# Side-chain changes in a nanobody directed at a BLUF domain-containing protein

The starting design was a 119-residue nanobody (VHH) for which modelling found no well-defined position on its target, a BLUF domain-containing protein from Sphingomonadaceae.

Target sequence: MKRLLYISTARSILHASELDDLLLKAREANSRVGITGLLIVGGRRFLQVLEGADEAIAATYERIRHDPRHFALVKLHDKEVGSRAFGSWAMGFEQVVDG

Starting nanobody: EVQLQESGGGLVQAGGSLRLSCAASGRTSSIVLNGWFRQAPGKEREFVAEIWRIRGVIYYADSVKGRFTISRDNAKNTVYLQMNSLKPEDTAVYYCAAIGRGYDLNLYWGQGTQVTVSS

Structure prediction before any mutation:
């Protein structure tokens, strides 16, 4: 099982409806391939962790890399793991508010 | 802005212990992830440990699992790395890191603290 952590930058700040649509699509795609994770959004930056089978993570990361809605991806680490840390969430979500 | 200040590095014999501290100041309530990385001479910086704000999720590199413990004291805005059973291979400059919000989510680094483990 693999764990992938990365940060990326959106080309523009997503409005609420755009973010809801992104999350709906991500949750649907992740459920189909057994991926769990967490997305944290602060301004235009995304911090994302994904957990799943090696092949599923590789395919999902390739799709994400080619998504035109963001750029400047920085992979922080990509590791084999024995168990899930975010297994209750197909894609958990949090928005960081300054304060 | 988040500022990070490391302390606790030094020289120790193999098998010994050290505790590193990373004091955070500034917008510390916006920190969502704290971590430790290290860089040995001639090598690339490598991940050591991380602790998430959500559920206190903790993750270690395989090379330190069982020997190192990351912890966070929210009242002091300080993250610790307890390093036990130290080996010469642990010799490196250790950097603390944080991901938190200024205007956007940013990755912040400390200045580094040297850890030297003698045989």
């Amino acid at each position: 099982m693999k764990r992938l952590l990365y940060i990326s930058t959106a080309r523009s700040i997503l409005h609420a409806s755009e973010l809801d649509d992104l999350l709906l699509k991500a949750r649907e795609a992740n459920s189909r391939v057994g991926i769990t994770g967490l997305l944290i959004v602060g301004g235009r930056r995304f911090l994302q962790v994904l957990e799943g089978a090696d092949e599923a993570i590789a395919a999902t990361y390739e799709r994400i890399r080619h998504d035109p809605r963001h750029f400047a991806l920085v992979k922080l680490h990509d590791k084999e793991v024995g168990s899930r840390a975010f297994g209750s969430w197909a894609m958990g979500f949090e928005q960081v508010v300054d304060g | 802005e988040v500022q990070l200040q490391e302390s606790g590095g030094g020289l120790v014999q193999a098998g010994g212990s050290l505790r590193l501290s990373c004091a955070a100041s500034g917008r510390t309530s916006s920190i969502v992830l704290n971590g430790w990385f290290r860089q040995a001479p001639g090598k690339e910086r490598e991940f050591v440990a991380e602790i998430w704000r959500i559920r206190g999720v903790i993750y270690y590199a395989d090379s330190v699992k069982g020997r190192f413990t990351i912890s966070r004291d929210n009242a002091k805005n300080t993250v610790y790395l307890q390093m036990n059973s130290l080996k010469p291979e642990d010799t490196a400059v250790y950097y603390c890191a944080a991901i938190g919000r200024g205007y956007d989510l940013n990755l912040y680094w400390g200045q580094g603290t040297q850890v030297t483990v003698s045989s």

Residues are numbered sequentially along each chain, not by an antibody scheme. All structures and binding effects described here were computed, and only experiments could confirm them. Each candidate was made from the running best and compared with it.

## E50T + Y59R

The first candidate changed Glu50 and Tyr59 in the binder's CDR2, neither of which had assignable contacts. It was predicted to bind more weakly and was discarded. Its placement remained uncertain, leaving no structural explanation.

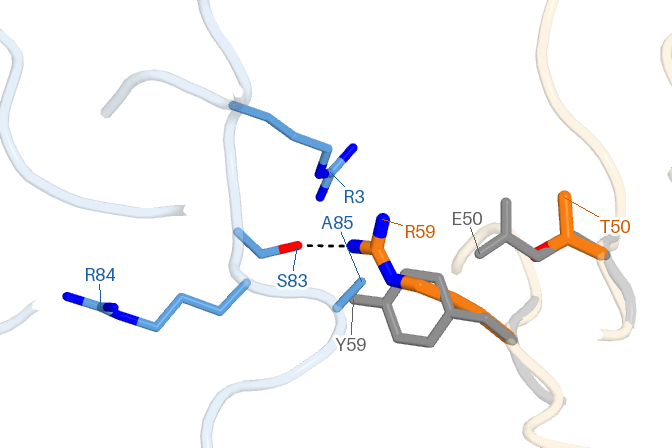
Y59R + E50T with target Arg3, Ser83, Arg84 and Ala85, the old binder laid onto the new pose (old side chains gray, new orange, target blue). Throughout, dashed lines are the polar contacts of just the one model drawn; the text counts only contacts that most of the models share.

## L105P

Proline replaced Leu105 in CDR3, whose partners were likewise unknown. The modelled interaction got weaker, so the starting design was retained. Proline restricts the backbone, but without a reliable pose its effect could not be traced.

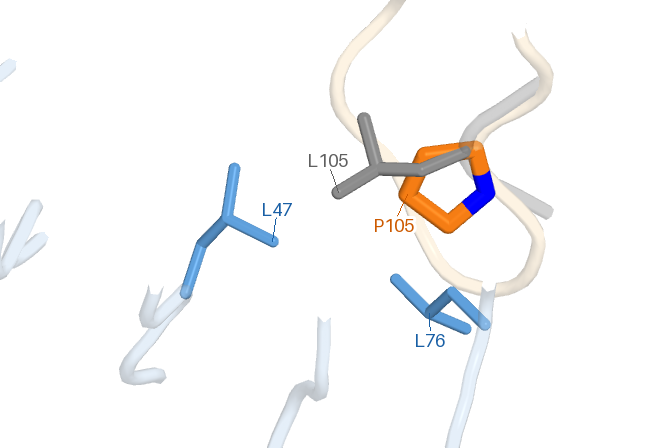
L105P with target Leu47 and Leu76, the old binder laid onto the new pose.

## G102V + Y103G

Two adjacent CDR3 residues, Gly102 and Tyr103, both without defined contacts, were changed together. The modelled interaction got stronger, and this candidate became the running best. The nanobody now had a definite position, with Val102 grazing target Asp98 and the Gly103 backbone hydrogen-bonding to it. Shifting the flexible glycine along the loop may have allowed this fit, although neither change was tested alone.

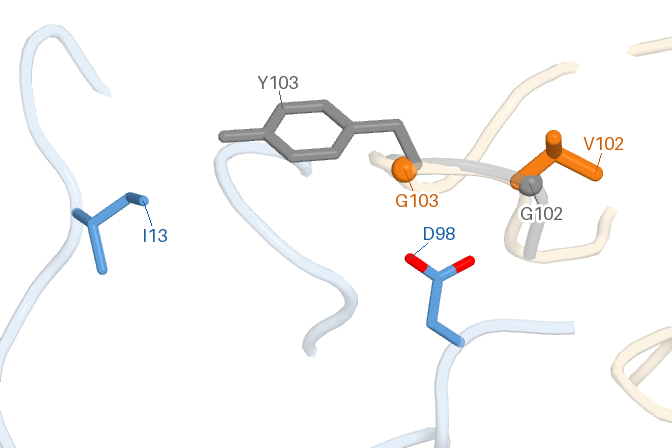
Y103G + G102V with target Ile13 and Asp98.

## Y59M + I99A

Binder Tyr59 hydrogen-bonded to target Arg3, Glu51 and the Ala85 backbone, and lay against Arg3, Lys79 and Ala85. Ile99, in CDR3, rested on target Leu47. Replacing both left predicted binding about the same, and the pair was not kept.

Met59 met target Arg3 and Phe86, while Ala99 scarcely reached Leu47. Binder Glu50 lost its salt bridge to Arg3, but binder Leu107 gained packing against target Ile7 and Leu76. These gains and losses may have cancelled.

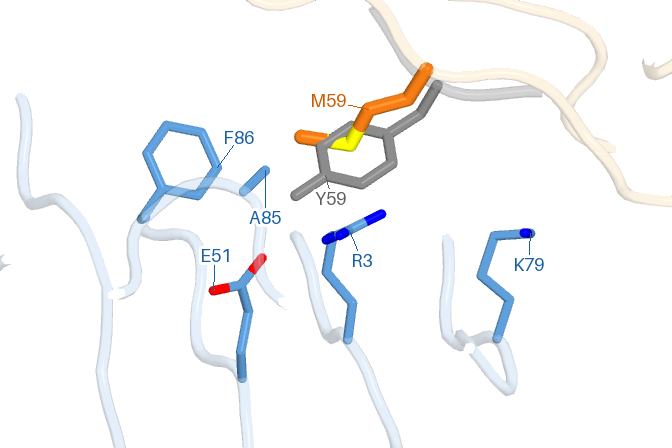
Y59M with target Arg3, Glu51, Lys79, Ala85 and Phe86.

## R101V

Arg101 in CDR3 lay along target Gly42, Val96 and Asp98, hydrogen-bonded to the Val96 backbone, and shared a main-chain hydrogen bond with Gly99. With valine there, the candidate was predicted to bind more weakly and was dropped.

Val101 kept only the packing on Gly42 and Val96, and binder Arg27 lost touch with target Gly99. A short apolar side chain probably lacked the reach and hydrogen-bond donors that suit this target loop.

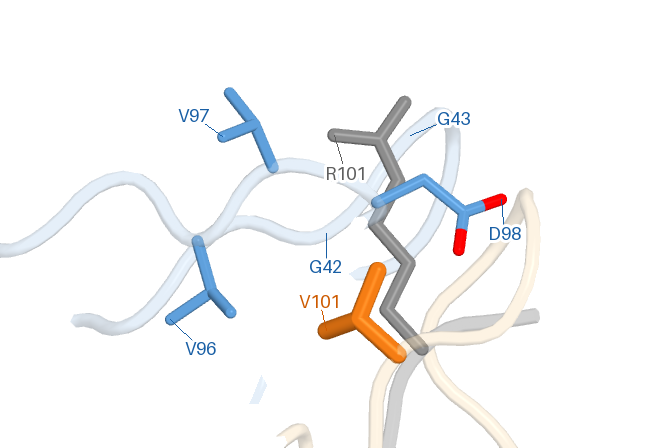
R101V with target Gly42, Gly43, Val96, Val97 and Asp98.

## R55P + N106D

In CDR2, Arg55 leaned on target Trp89, and in CDR3, Asn106 hydrogen-bonded to target Arg45. Changing both made little difference to the modelled interaction, so the running best stood.

Asp106 formed a salt bridge with Arg45, but Pro55 made no lasting contact. Binder Ile54 also left target Glu94, and binder Asp104 lost its salt bridge to Arg44 and its packing on Arg45. The new ion pair may simply have replaced a neighbouring one.

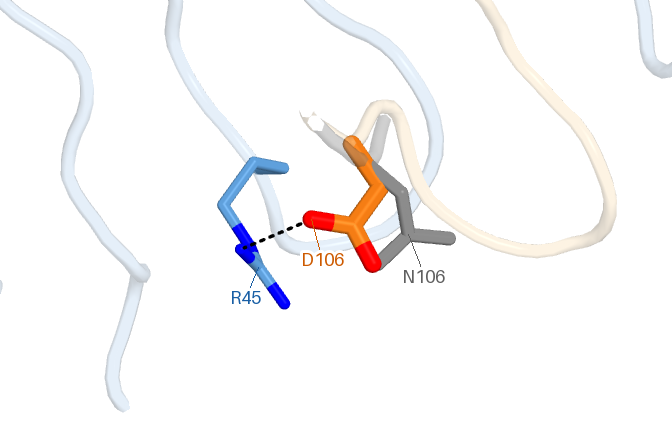
N106D with target Arg45.

## R55K

Lysine was next substituted for binder Arg55, against target Trp89. Predicted binding was essentially unchanged, and arginine stayed. Lys55 also rested on Trp89, as might be expected of another long, positively charged side chain.

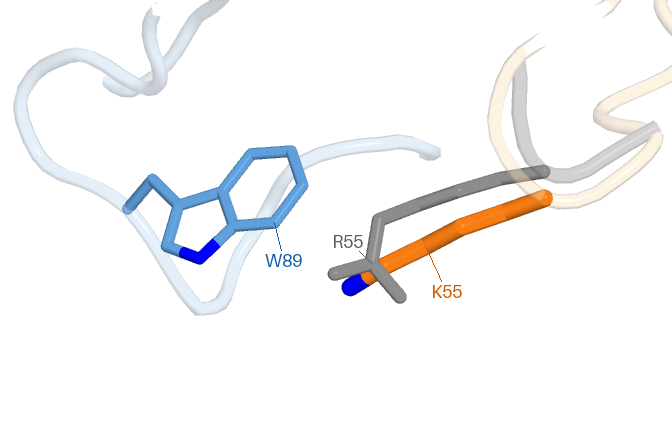
R55K with target Trp89.

## R101Y + L105I

This candidate changed binder Arg101, beside target Gly42, Val96, Asp98 and Gly99, together with Leu105. The leucine sat against target Ile40, Gly42 and Arg45, and its backbone hydrogen-bonded to Arg45 and the Gly42 main chain. The modelled interaction became much weaker, and the pair was rejected.

No reliable pose remained. Losing arginine's hydrogen bonding or branching the side chain at 105 next to the backbone could each have contributed.

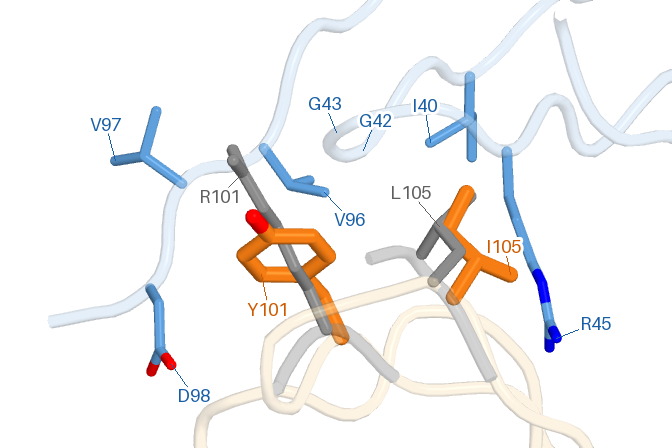
L105I + R101Y with target Ile40, Gly42, Gly43, Arg45, Val96, Val97 and Asp98.

## R55Y + L105F

Aromatic residues replaced binder Arg55, on target Trp89, and Leu105, on target Ile40, Gly42 and Arg45. This candidate was predicted to bind far more weakly and was set aside. The model could no longer place it with confidence. Since position 55 had tolerated other changes, crowding by Phe105 was the likelier cause, though this was not isolated.

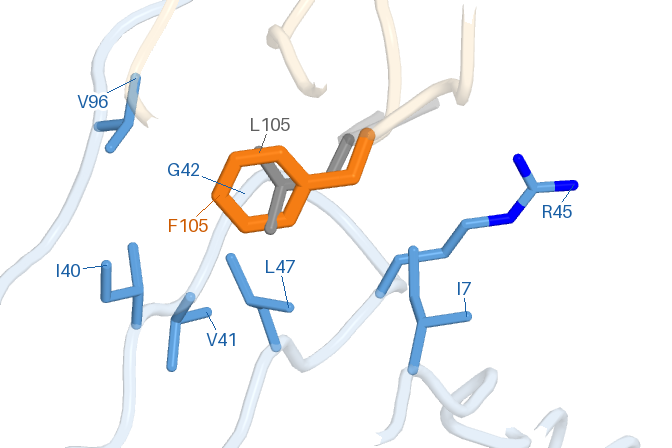
L105F with target Ile7, Ile40, Val41, Gly42, Arg45, Leu47 and Val96.

## L105R

Binder Leu105, with its packing and backbone bonds around target Gly42, was changed alone to arginine. Predicted binding weakened sharply, and leucine was retained. The defined pose disappeared, plausibly because a long, positive side chain suited neither apolar Ile40 nor positively charged Arg45.

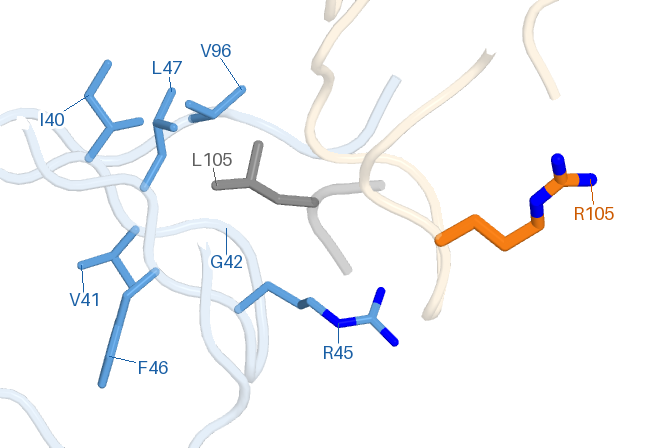
L105R laid onto the earlier pose, with target Ile40, Val41, Gly42, Arg45, Phe46, Leu47 and Val96.

## L107P

Proline was introduced at Leu107 in CDR3, which only brushed target Leu76. The modelled interaction got much weaker, and the change was discarded. So light a contact hardly explained the accompanying loss of a defined pose. Proline may instead have distorted the backbone that positions binder residues 104 to 106.

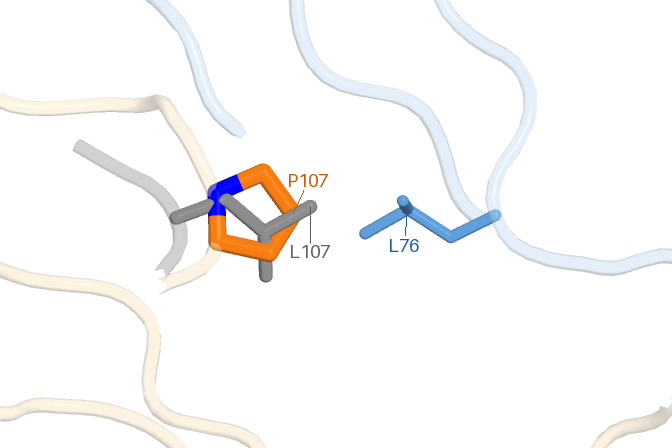
L107P laid onto the earlier pose, with target Leu76.

## Y59I + I99V

Isoleucine replaced binder Tyr59, hydrogen-bonded to target Arg3, Glu51 and Ala85, while valine replaced Ile99, on target Leu47. The candidate was predicted to bind far more tightly and became the running best.

Ile59 nestled against target Arg3, Ala85 and Phe86, and Val99 preserved the Leu47 contact that alanine had almost lost. Binder Leu105 additionally reached target Phe46, while binder Glu50 again lost its salt bridge to Arg3. Closer apolar fit apparently outweighed the lost polar bonds, but the credit could not be divided between the changes.

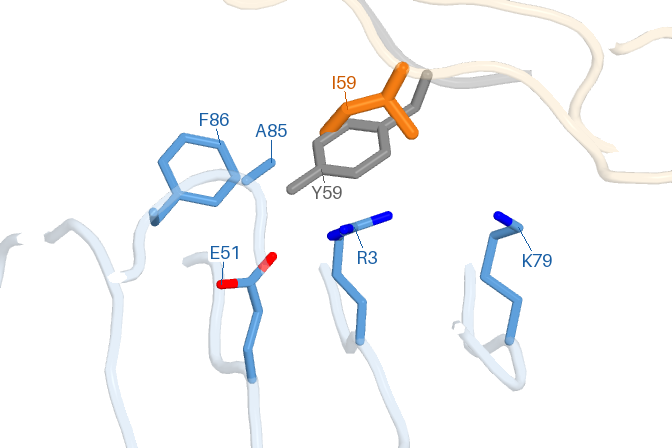
Y59I with target Arg3, Glu51, Lys79, Ala85 and Phe86.

## S30A

Ser30 in CDR1 lightly touched target Val96, Val97 and Gly99. With alanine, the modelled interaction was about as strong, and the change was not adopted. Ala30 skimmed the same residues and Asp98, suggesting that the hydroxyl had contributed little.

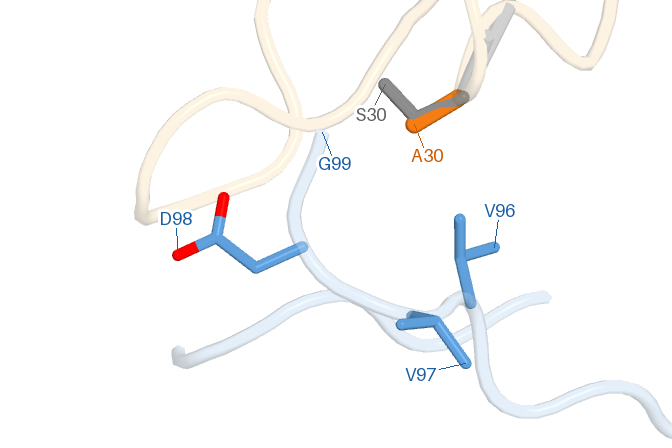
S30A with target Val96, Val97, Asp98 and Gly99.

## L33W

Leu33 in CDR1, which rested on target Leu47, was enlarged to tryptophan. The modelled interaction strengthened, making this the running best.

Trp33 spanned target Leu5, Leu47 and Leu76. Binder framework residue Phe37 also gained contact with Leu76, and binder Leu107 settled against Ile7 and Leu76. The broad indole ring probably covered apolar strand surface that leucine had left unfilled.

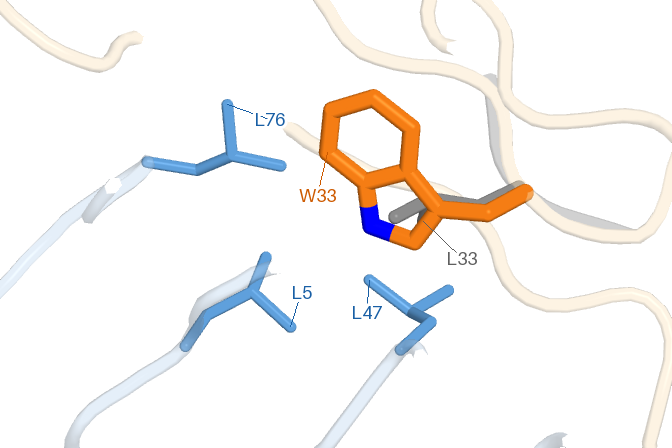
L33W with target Leu5, Leu47 and Leu76.

## I59Y + D104S

Binder Ile59, against target Arg3, Ala85 and Phe86, reverted to tyrosine. Serine simultaneously replaced Asp104 in CDR3, which lay against target Arg44 and Arg45 and held Arg44 by a salt bridge and a hydrogen bond to its backbone. The candidate was predicted to bind more weakly and was dropped.

Tyr59 touched Arg3 and Val81, without regaining its earlier hydrogen bonds. Ser104 kept the bond to the backbone and the Arg45 contact but lost the salt bridge. Binder Phe47 and Leu107 also left target Lys79 and Ile7, respectively. Poorer packing, the missing charge or both could have been responsible.

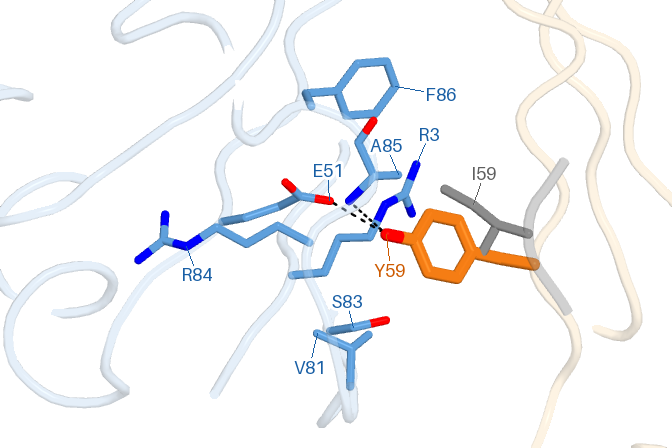
I59Y with target Arg3, Glu51, Val81, Ser83, Arg84, Ala85 and Phe86.

## R55G

Glycine removed the side chain of binder Arg55 from target Trp89. Predicted binding hardly moved, and arginine was kept. Gly55 only grazed Trp89, but binder Val57 now packed there, Ile54 reached target Ile40, and Arg27 hydrogen-bonded to the target Gly99 backbone. These contacts may have compensated for the loss.

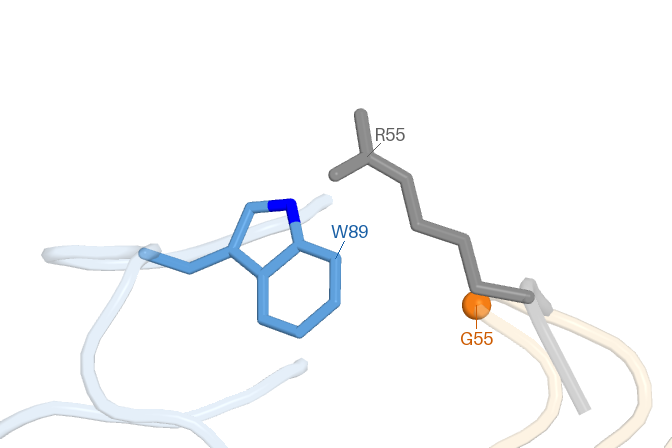
R55G with target Trp89.

## The resulting design and the target's preferences

The best design overall carried L33W + Y59I + I99V + G102V + Y103G. It had a well-defined modelled interface and was predicted to bind far more tightly than the starting nanobody.

Final nanobody: EVQLQESGGGLVQAGGSLRLSCAASGRTSSIVWNGWFRQAPGKEREFVAEIWRIRGVIIYADSVKGRFTISRDNAKNTVYLQMNSLKPEDTAVYYCAAVGRVGDLNLYWGQGTQVTVSS

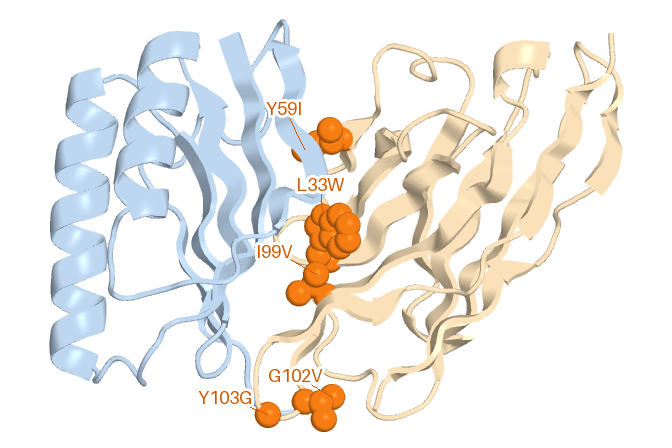
The whole final complex, with the target pale blue, the binder pale orange and side chains differing from the start as orange spheres.

The predictions favored apolar coverage of the target's strands, around Leu5, Ile40, Leu47 and Leu76. Binder Trp33 supplied a large aromatic surface there, as did Trp52, which was never varied. Compact, branched residues were favored as a pair at binder positions 59 and 99, facing target Phe86 and Leu47, respectively.

At the target's loops, the predictions favored a long hydrogen-bond donor at binder position 101, near target Val96 and Asp98, and the Val102 and Gly103 pair beside Asp98. Leucine was preferred at 105, with its backbone bonded to target Gly42. An acidic residue at 104 plausibly complemented target Arg44, though it was never tested alone.

Binder positions 30 and 55 appeared comparatively tolerant. The predictions argued against valine at 101, proline at 107, and arginine or proline at 105, and less conclusively against the other replacements tried for Arg101 and Leu105.